The target was a TetR family transcriptional regulator from Acidobacteriaceae.

Target sequence: MSPKIELASLVIGRSTLSVGFKKLRETPGTSLPAPPQVRKPSSLKEFRRSAILDAATRVFGDKGYDETRMDDVAAAAALSKATVYAYFDSKDEIFVAAVERCLQEITDLTTPRVEAATDFPAKLNAFLITRLSYWGDRLALYRVIVTLKRESHNLKRSLRWQRPTIYFLMVLFQHAMQAGDIPEQPFEPAAWALMDMIRGLLERRMAHPNSSIEQEAAELTAFMLRALGYKRPATTP

Starting binder sequence: EKLTIQELVMKEYAAMEAKKFAEALEEYNKNGGNVEDLSKEQLEDMLDDAANSITGDDVAKAVEEAEKEEQ

Computed backbone of the complex, before any changes:
């Protein structure tokens, strides 16, 4: 698979997809087609690909990104180096695939939980519990993500990866404003601030994993409601 | 049939991201470049820049318009 096709797969959509750059170039200035067709491997191929990502996540967490080699990943997956290269051309491709899998998993978990919540405070709390729980179970990979974003090219990638969640939060806040729960205000800075506070909580948990996620989510929810100017409904407690 | 808020945001954002990246590639060609000569790192940097140029206001408006169509 050519590097250009693989990089185009990184560009389009939230699942790993193949894209022909020829198609993109041949239709300039028009609405792009739907995200590139996801190439769906067989169930055996999907299983092995996932096993490589799991192994890589452990190795990245143990050795850090820079010290990880493809040989290490192959050994951890109990596969030959040649077999790993059949799925991924580089450790960066493995890392990107691992992160994108996590972003899809977080989205899949968050969507029904926020949808099922009945009011704005409950929706915000459901979002926070889900995200803190997800990364709290995956702190080794989370550490690698946070460490790598400090390098310039990884910073841009990290910001791009967060944007769908930022815009989801903005729309969620906008709906709360339209319902009269919070006043009109700049929602994009509030969304970034919330994501930054989640990062801070997770970073502290790397050193001190003793706090209740439910309690931390509730406290951050209460703080965010105050910061957003949330007005409790006129009903008595 | 009816998309959740998160599904609608993801749909509208993905469409905007794809459009911005295609415009960046088109502009590169217009300025005398050849997209087929770009390295994997250069393509990723162009994607990151294109995606990071999307504003929250544009997404919010697109979602609002899409919500009205679903009503």
């Amino acid at each position: 698979m050519s590097p250009k096709i693989e990089l185009a797969s990184l560009v389009i959509g939230r699942s790993t997809l193949s894209v022909g750059f020829k198609k993109l170039r041949e239709t300039p200035g028009t609405s792009l087609p739907a995200p590139p067709q996801v190439r769906k491997p067989s169930s055996l191929k999907e299983f092995r690909r996932s096993a490589i990502l799991d192994a890589a996540t452990r190795v990245f967490g143990d050795k850090g990104y820079d010290e990880t080699r493809m040989d290490d990943v192959a050994a951890a997956a109990a596969l030959s180096k040649a077999t790993v290269y059949a799925y991924f051309d580089s450790k960066d491709e493995i890392f990107v695939a691992a992160v994108e899998r996590c972003l899809q998993e977080i989205t899949d978990l968050t969507t029904p939980r926020v949808e099922a919540a009945t009011d704005f405070p409950a929706k915000l709390n459901a979002f926070l519990i889900t995200r803190l729980s997800y990364w709290g179970d995956r702190l080794a990979l989370y550490r690698v993500i946070v460490t790598l974003k400090r390098e310039s090219h990884n910073l841009k990638r990290s910001l791009r990866w967060q944007r769908p969640t930022i815009y989801f939060l903005m729309v969620l806040f906008q709906h709360a404003m339209q319902a009269g729960d919070i006043p009109e205000q700049p929602f994009e800075p509030a969304a970034w601030a919330l994501m930054d506070m989640i990062r801070g909580l997770l970073e502290r948990r790397m050193a001190h994993p003793n706090s209740s996620i439910e309690q931390e989510a509730a406290e951050l929810t209460a703080f965010m409601l105050r910061a957003l100017g949330y007005k409790r409904p006129a009903t008595t407690p | 049939e009816k998309l959740t808020i998160q599904e609608l945001v993801m749909k509208e954002y993905a469409a905007m991201e794809a459009k911005k990246f295609a415009e960046a590639l088109e502009e590169y060609n217009k300025n005398g470049g050849n997209v087929e000569d770009l390295s994997k790192e250069q393509l990723e940097d162009m994607l990151d820049d294109a995606a990071n140029s999307i504003t929250g206001d544009d997404v919010a408006k697109a979602v609002e318009e899409a919500e009205k169509e679903e009503q």

All structures and binding outcomes here were predicted, with no affinity measurements behind them.

The first step combined F21L in the binder's first helix with L47M in its second, and was computed to be unfavorable. Neither side chain at position 21 held a steady contact with the target. L47 had rested against target R160, whereas the more flexible methionine only grazed it, which may have weakened the interface. The starting design remained the current lead.

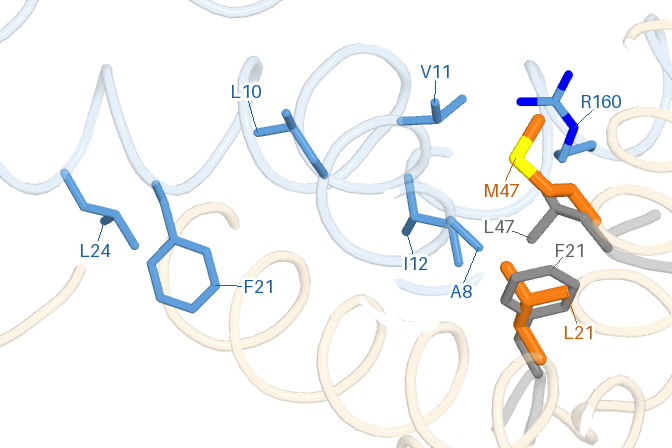
Binder changes L47M and F21L near target R160, V11 and I12, with old side chains in gray, new ones in orange and target residues in blue. Each close-up shows one of several predicted models, with close polar atoms joined by dashes; the discussion ignores those that don't recur across predictions.

For E17D in the first helix and E67H in the third, the predicted effect was negative. The shorter aspartate gave up a marginal contact with target R160, and histidine lost the hydrogen bond that E67 had made to target H175. Either loss could have mattered, and neither change was kept.

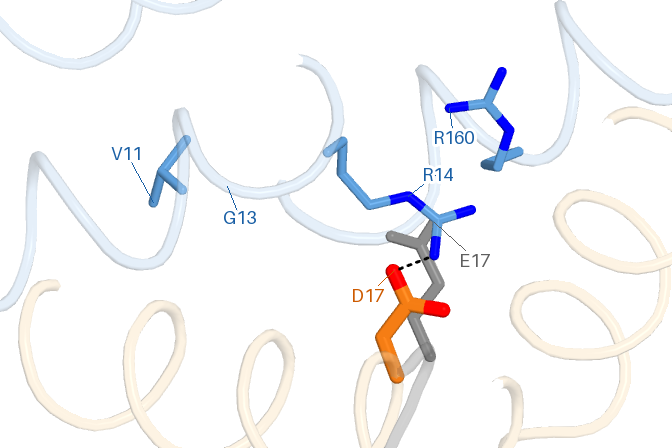
Binder change E17D with target R14 and R160.

Next came Y13F in the first helix and E41L in the second, a pair computed to be favorable. Phenylalanine lay against target R163, P164 and Y167 just as tyrosine had, suggesting that the hydroxyl was dispensable. Position 41 had no steady contact before or after. The pose shifted, giving binder K40 a salt bridge to target D89 but costing hydrogen bonds to target T111 and R163. These contacts did not clearly explain the gain. The design with both changes became the current lead.

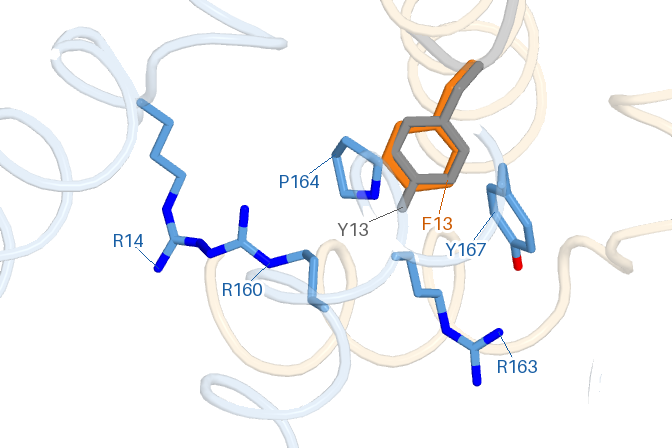
Binder change Y13F with target R163, P164 and Y167.

K40R and A51E, both in the second helix, had a strongly negative predicted effect. K40 had formed salt bridges with target D89 and E93, and arginine made neither despite carrying the same charge. Glutamate traded the small alanine's contact with target R160 for salt bridges to target R14 and R163. As the binder shifted, its V9 lost target F168 and its F13 lost target P164. The new charge pairs apparently could not make up for these losses, and the lead stood.

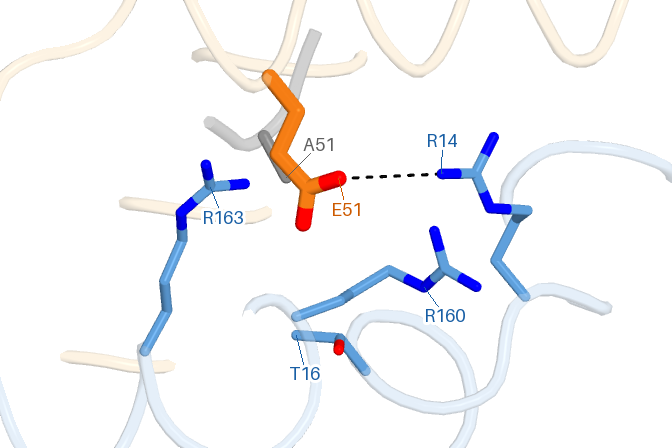
Binder change A51E with target R14, R160 and R163.

The fifth step paired V35A, in a loop, with V63T, in the third helix, and was computed to be strongly unfavorable. The complex could not be placed reliably, so the new contacts were unknown. V35 had lacked a steady partner, while V63 had lain against target V171. A threonine hydroxyl might suit that nonpolar spot poorly, although an effect of alanine on the loop was also possible. Both changes were discarded.

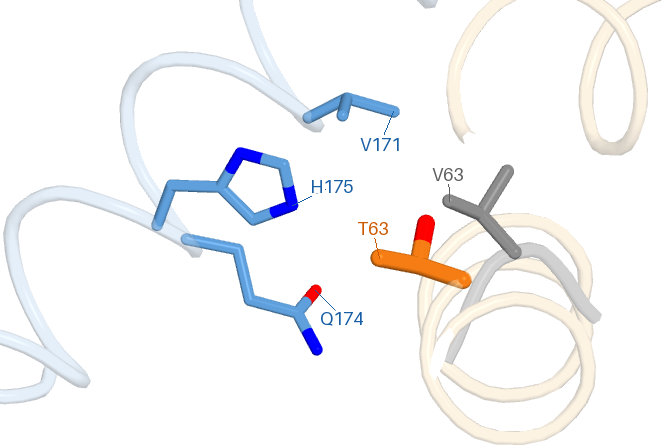
Binder change V63T with target V171, Q174 and H175.

With F13W and D49N, the predicted effect was negative relative to the current lead. Tryptophan retained all three of phenylalanine's partners and also reached target R160. In the second helix, asparagine reduced a salt bridge with target K156 to a hydrogen bond. The lost charge or the bulkier ring may have been responsible, and the lead kept F13 and D49.

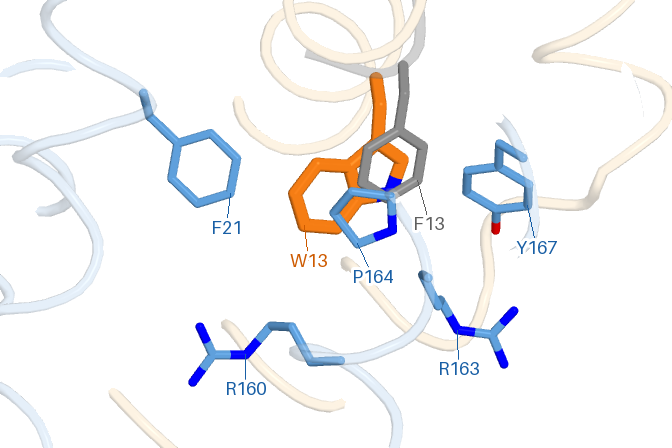
Binder change F13W with target R160, R163, P164 and Y167.

F13L together with D48E, in the second helix, was computed to be strongly unfavorable. Leucine touched only target Y167, losing R163 and P164. Glutamate still lay against target R160 but lacked aspartate's salt bridge to it and its contact with target K156. The pose moved, and binder I5 came away from target F168 and V171. Two chemically conservative changes had thus disturbed much of the interface, and both were dropped.

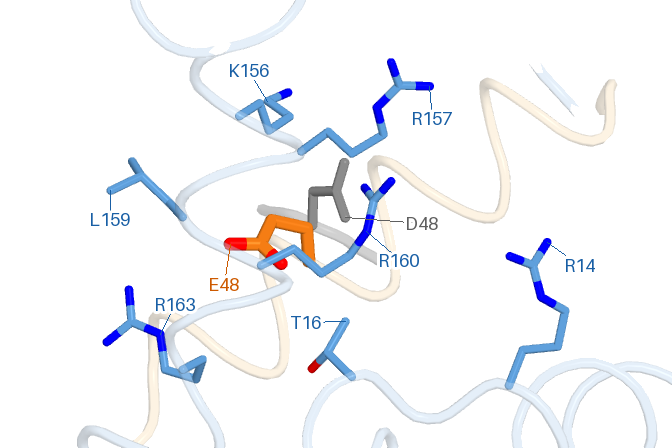
Binder change D48E with target K156, R157 and R160.

The predicted effect of F21V with E67A was negative. In the current lead, binder F21 lay against target L17, whereas the smaller valine only brushed target A8. Alanine could not hydrogen-bond to target H175. That bond had now vanished in two lower-ranked variants, suggesting a role for E67, though neither tested it alone. The lead was unchanged.

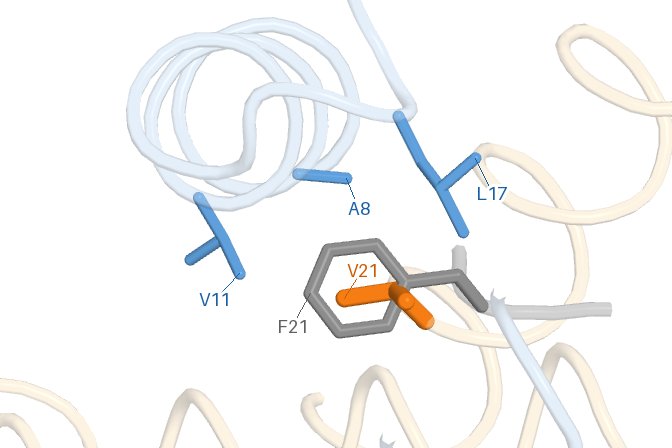
Binder change F21V with target A8, V11 and L17.

The ninth step introduced L25H in the first helix and A51V in the second, and was computed to be unfavorable. Histidine gained a contact with target K4, where leucine had no steady partner, and valine met target R160 as alanine had. The pose shifted, bringing binder I54 against target Y167. The contacts offered no clear reason for the decline, and the pair was set aside.

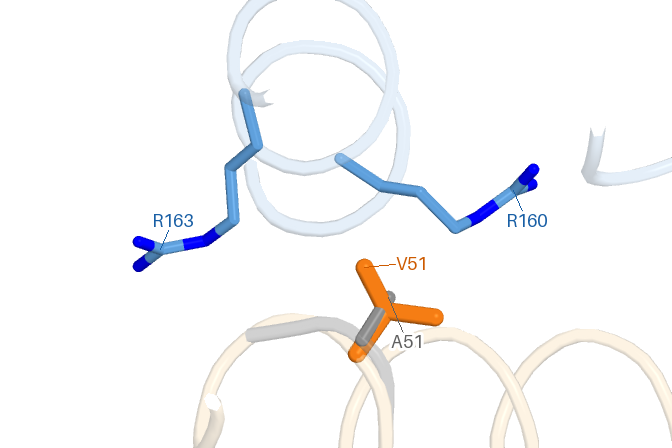
Binder change A51V with target R160 and R163.

E36R, in a loop, and L47Q gave a strongly negative predicted effect. No dependable binding arrangement emerged. E36 had made no steady contact in the current lead, while L47 had leaned on target R160. A polar glutamine might have served less well there or loosened the binder's own fold, but the charge reversal at position 36 could also have contributed. Neither change went forward.

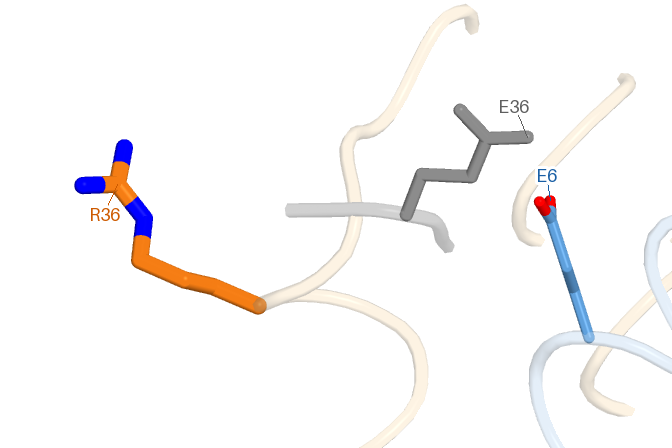
Binder change E36R, laid onto the earlier design's pose, with target E6.

Q6M in the first helix and D48L in the second were computed to be favorable. Methionine kept glutamine's contact with target F168 but not those with T107 and T111. Leucine gave up the salt bridge to target R160 and settled against target H153, K156, R157 and R160. Lysine and arginine have long hydrocarbon stems, so this basic patch plausibly offered a nonpolar surface as well.

In the shifted pose, binder E17 took up a salt bridge with target R160, and binder L41 and E44 engaged target H153, while binder L47 left target R160. The gain could not be assigned to either change alone, and both entered the current lead.

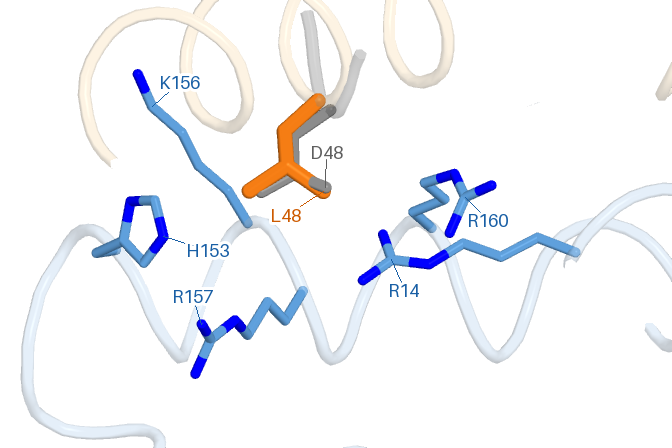
Binder change D48L with target H153, K156, R157 and R160.

For G56A and E64F, both in the third helix, the predicted effect was negative. Alanine touched target Y167, M170 and E188 but lacked glycine's backbone hydrogen bond to E188. Phenylalanine reached target Q174, H175 and Q178, where glutamate had no steady contact. The pose shifted, and the backbone of binder I54 lost its hydrogen bond to target R163. The added packing may not have repaid the two lost bonds, and the lead stayed as it was.

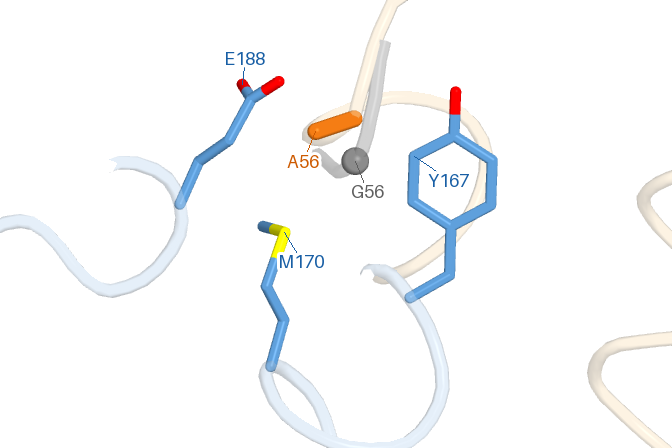
Binder change G56A with target Y167, M170 and E188.

The combination of L48F and N52D in the second helix was computed to be unfavorable. Phenylalanine met the same four target residues as leucine. N52 had hydrogen-bonded to target R163 and to the backbone of target K156 and R160, whereas aspartate made only a salt bridge to R163. Unlike an amide, a carboxylate cannot donate hydrogen bonds, which may explain the lost network. Binder K40 also lost target D89, and binder I54 its bond to target R163. L48 and N52 were retained.

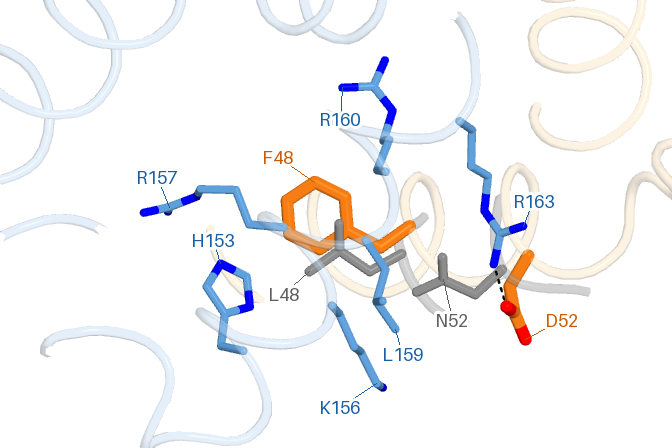
Binder changes L48F and N52D with target H153, K156, R157, R160 and R163.

M6W and I54V, the latter in the loop before the third helix, had an essentially neutral predicted effect. Tryptophan added target T107, P164 and T165 to the existing F168 contact. Valine preserved the backbone hydrogen bonds to target R163 and Y167 but no longer lay against Y167, and binder T4 slipped off target T111. Gains and losses may have canceled, and the current lead was kept.

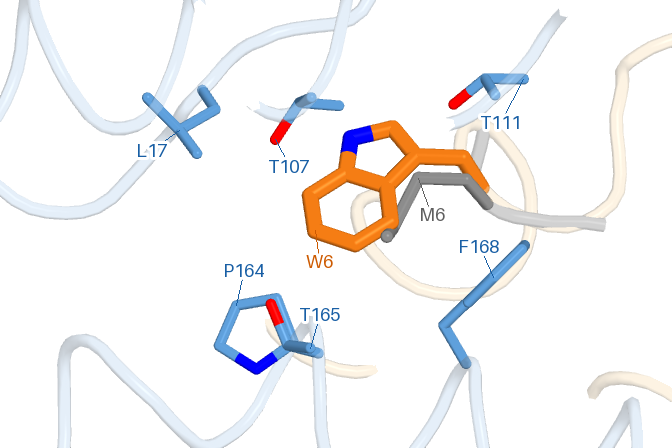
Binder change M6W with target T107, P164, T165 and F168.

The fifteenth step, A18T in the first helix with D45F in the second, was computed to be unfavorable. Threonine reached target V19, where alanine had no steady contact. Phenylalanine lay against target H153 but sacrificed the salt bridge to target K156. As with D49N, removing an acidic partner of that lysine accompanied a decline, hinting that charge mattered there. The lead kept its original residues.

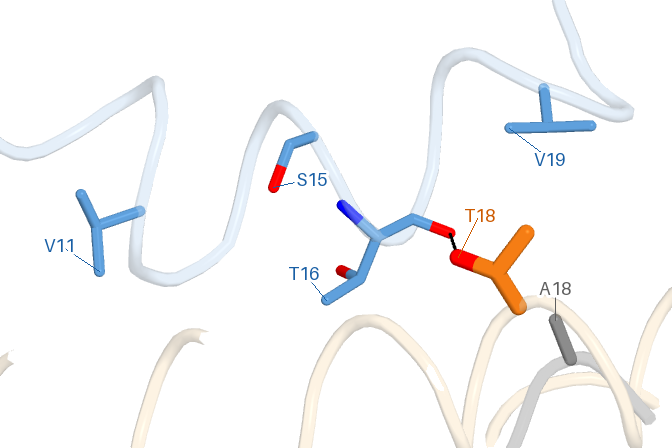
Binder change A18T with target V11, T16 and V19.

When I5L and E17K were made in the first helix, the predicted effect was strongly negative. Leucine retained isoleucine's contacts with target F168, V171 and H175 and added L172. Lysine replaced a salt bridge to target R160 with a nearby like charge, and the shifted pose lost binder I54's hydrogen bond to target R163. Repulsion seemed the likelier cause, though it was not isolated. Both changes were rejected.

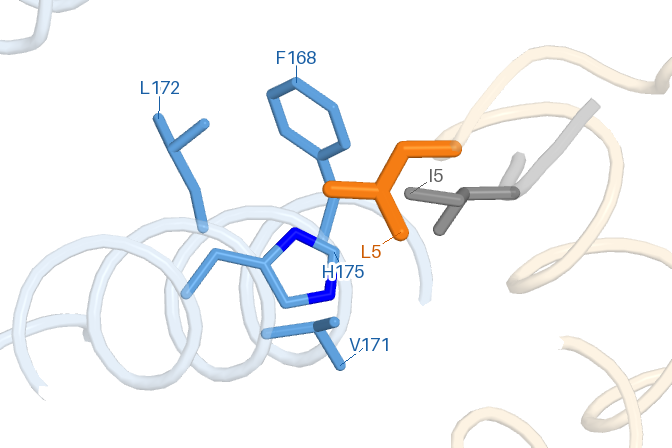
Binder change I5L with target F168, V171, L172 and H175.

L25F in the first helix and D57E in the third were computed to make little difference. Position 25 had no steady contact with either side chain, and both acids at position 57 only skimmed target M170 and E188. A shift in pose added contacts elsewhere without an evident benefit, so the current lead remained.

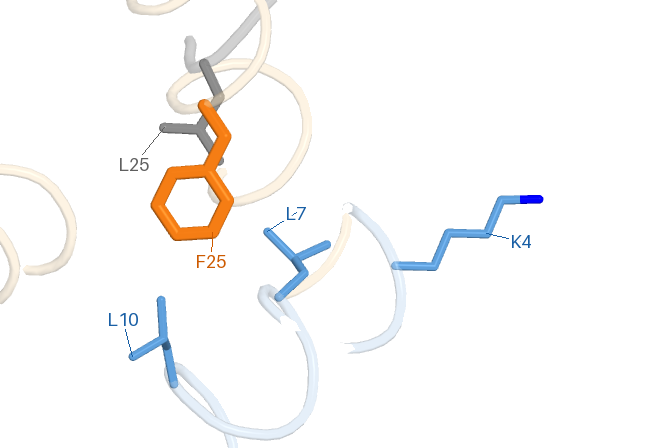
Binder change L25F with target K4, L7 and L10.

The best design overall carried Q6M, Y13F, E41L and D48L. It was predicted to bind far better than the starting design, with a confidently modelled interface.

Final binder sequence: EKLTIMELVMKEFAAMEAKKFAEALEEYNKNGGNVEDLSKLQLEDMLLDAANSITGDDVAKAVEEAEKEEQ

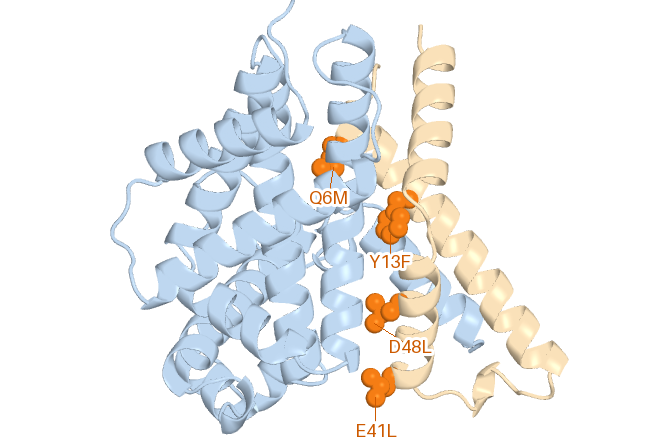
The whole final complex, with the target in pale blue, the binder in pale orange and side chains that differ from the start as orange spheres.

Taken together, and allowing for the paired changes, the predictions favored nonpolar side chains along the target helix bearing P164, Y167, F168 and V171. Binder I5, M6, V9, F13, I54, V59 and V63 covered this surface, with phenylalanine the preferred residue at position 13. On the target's basic patch, they favored leucine at binder position 48, surrounded by acids: E17 for target R160, E44 for target R157, and D45 and D49 for target K156.

The favored design also used binder K40 to pair with target D89 and E93, L41 to meet target H153, and E67 to hydrogen-bond to target H175. A small A51, the amide of N52 and the backbone hydrogen bonds of I54 and G56 completed the binder's main contacts. The predictions argued against a positive charge facing target R160, removing the acids beside target K156, polar replacements for binder L47 or V63, and trading established hydrogen bonds for extra bulk or a lone salt bridge.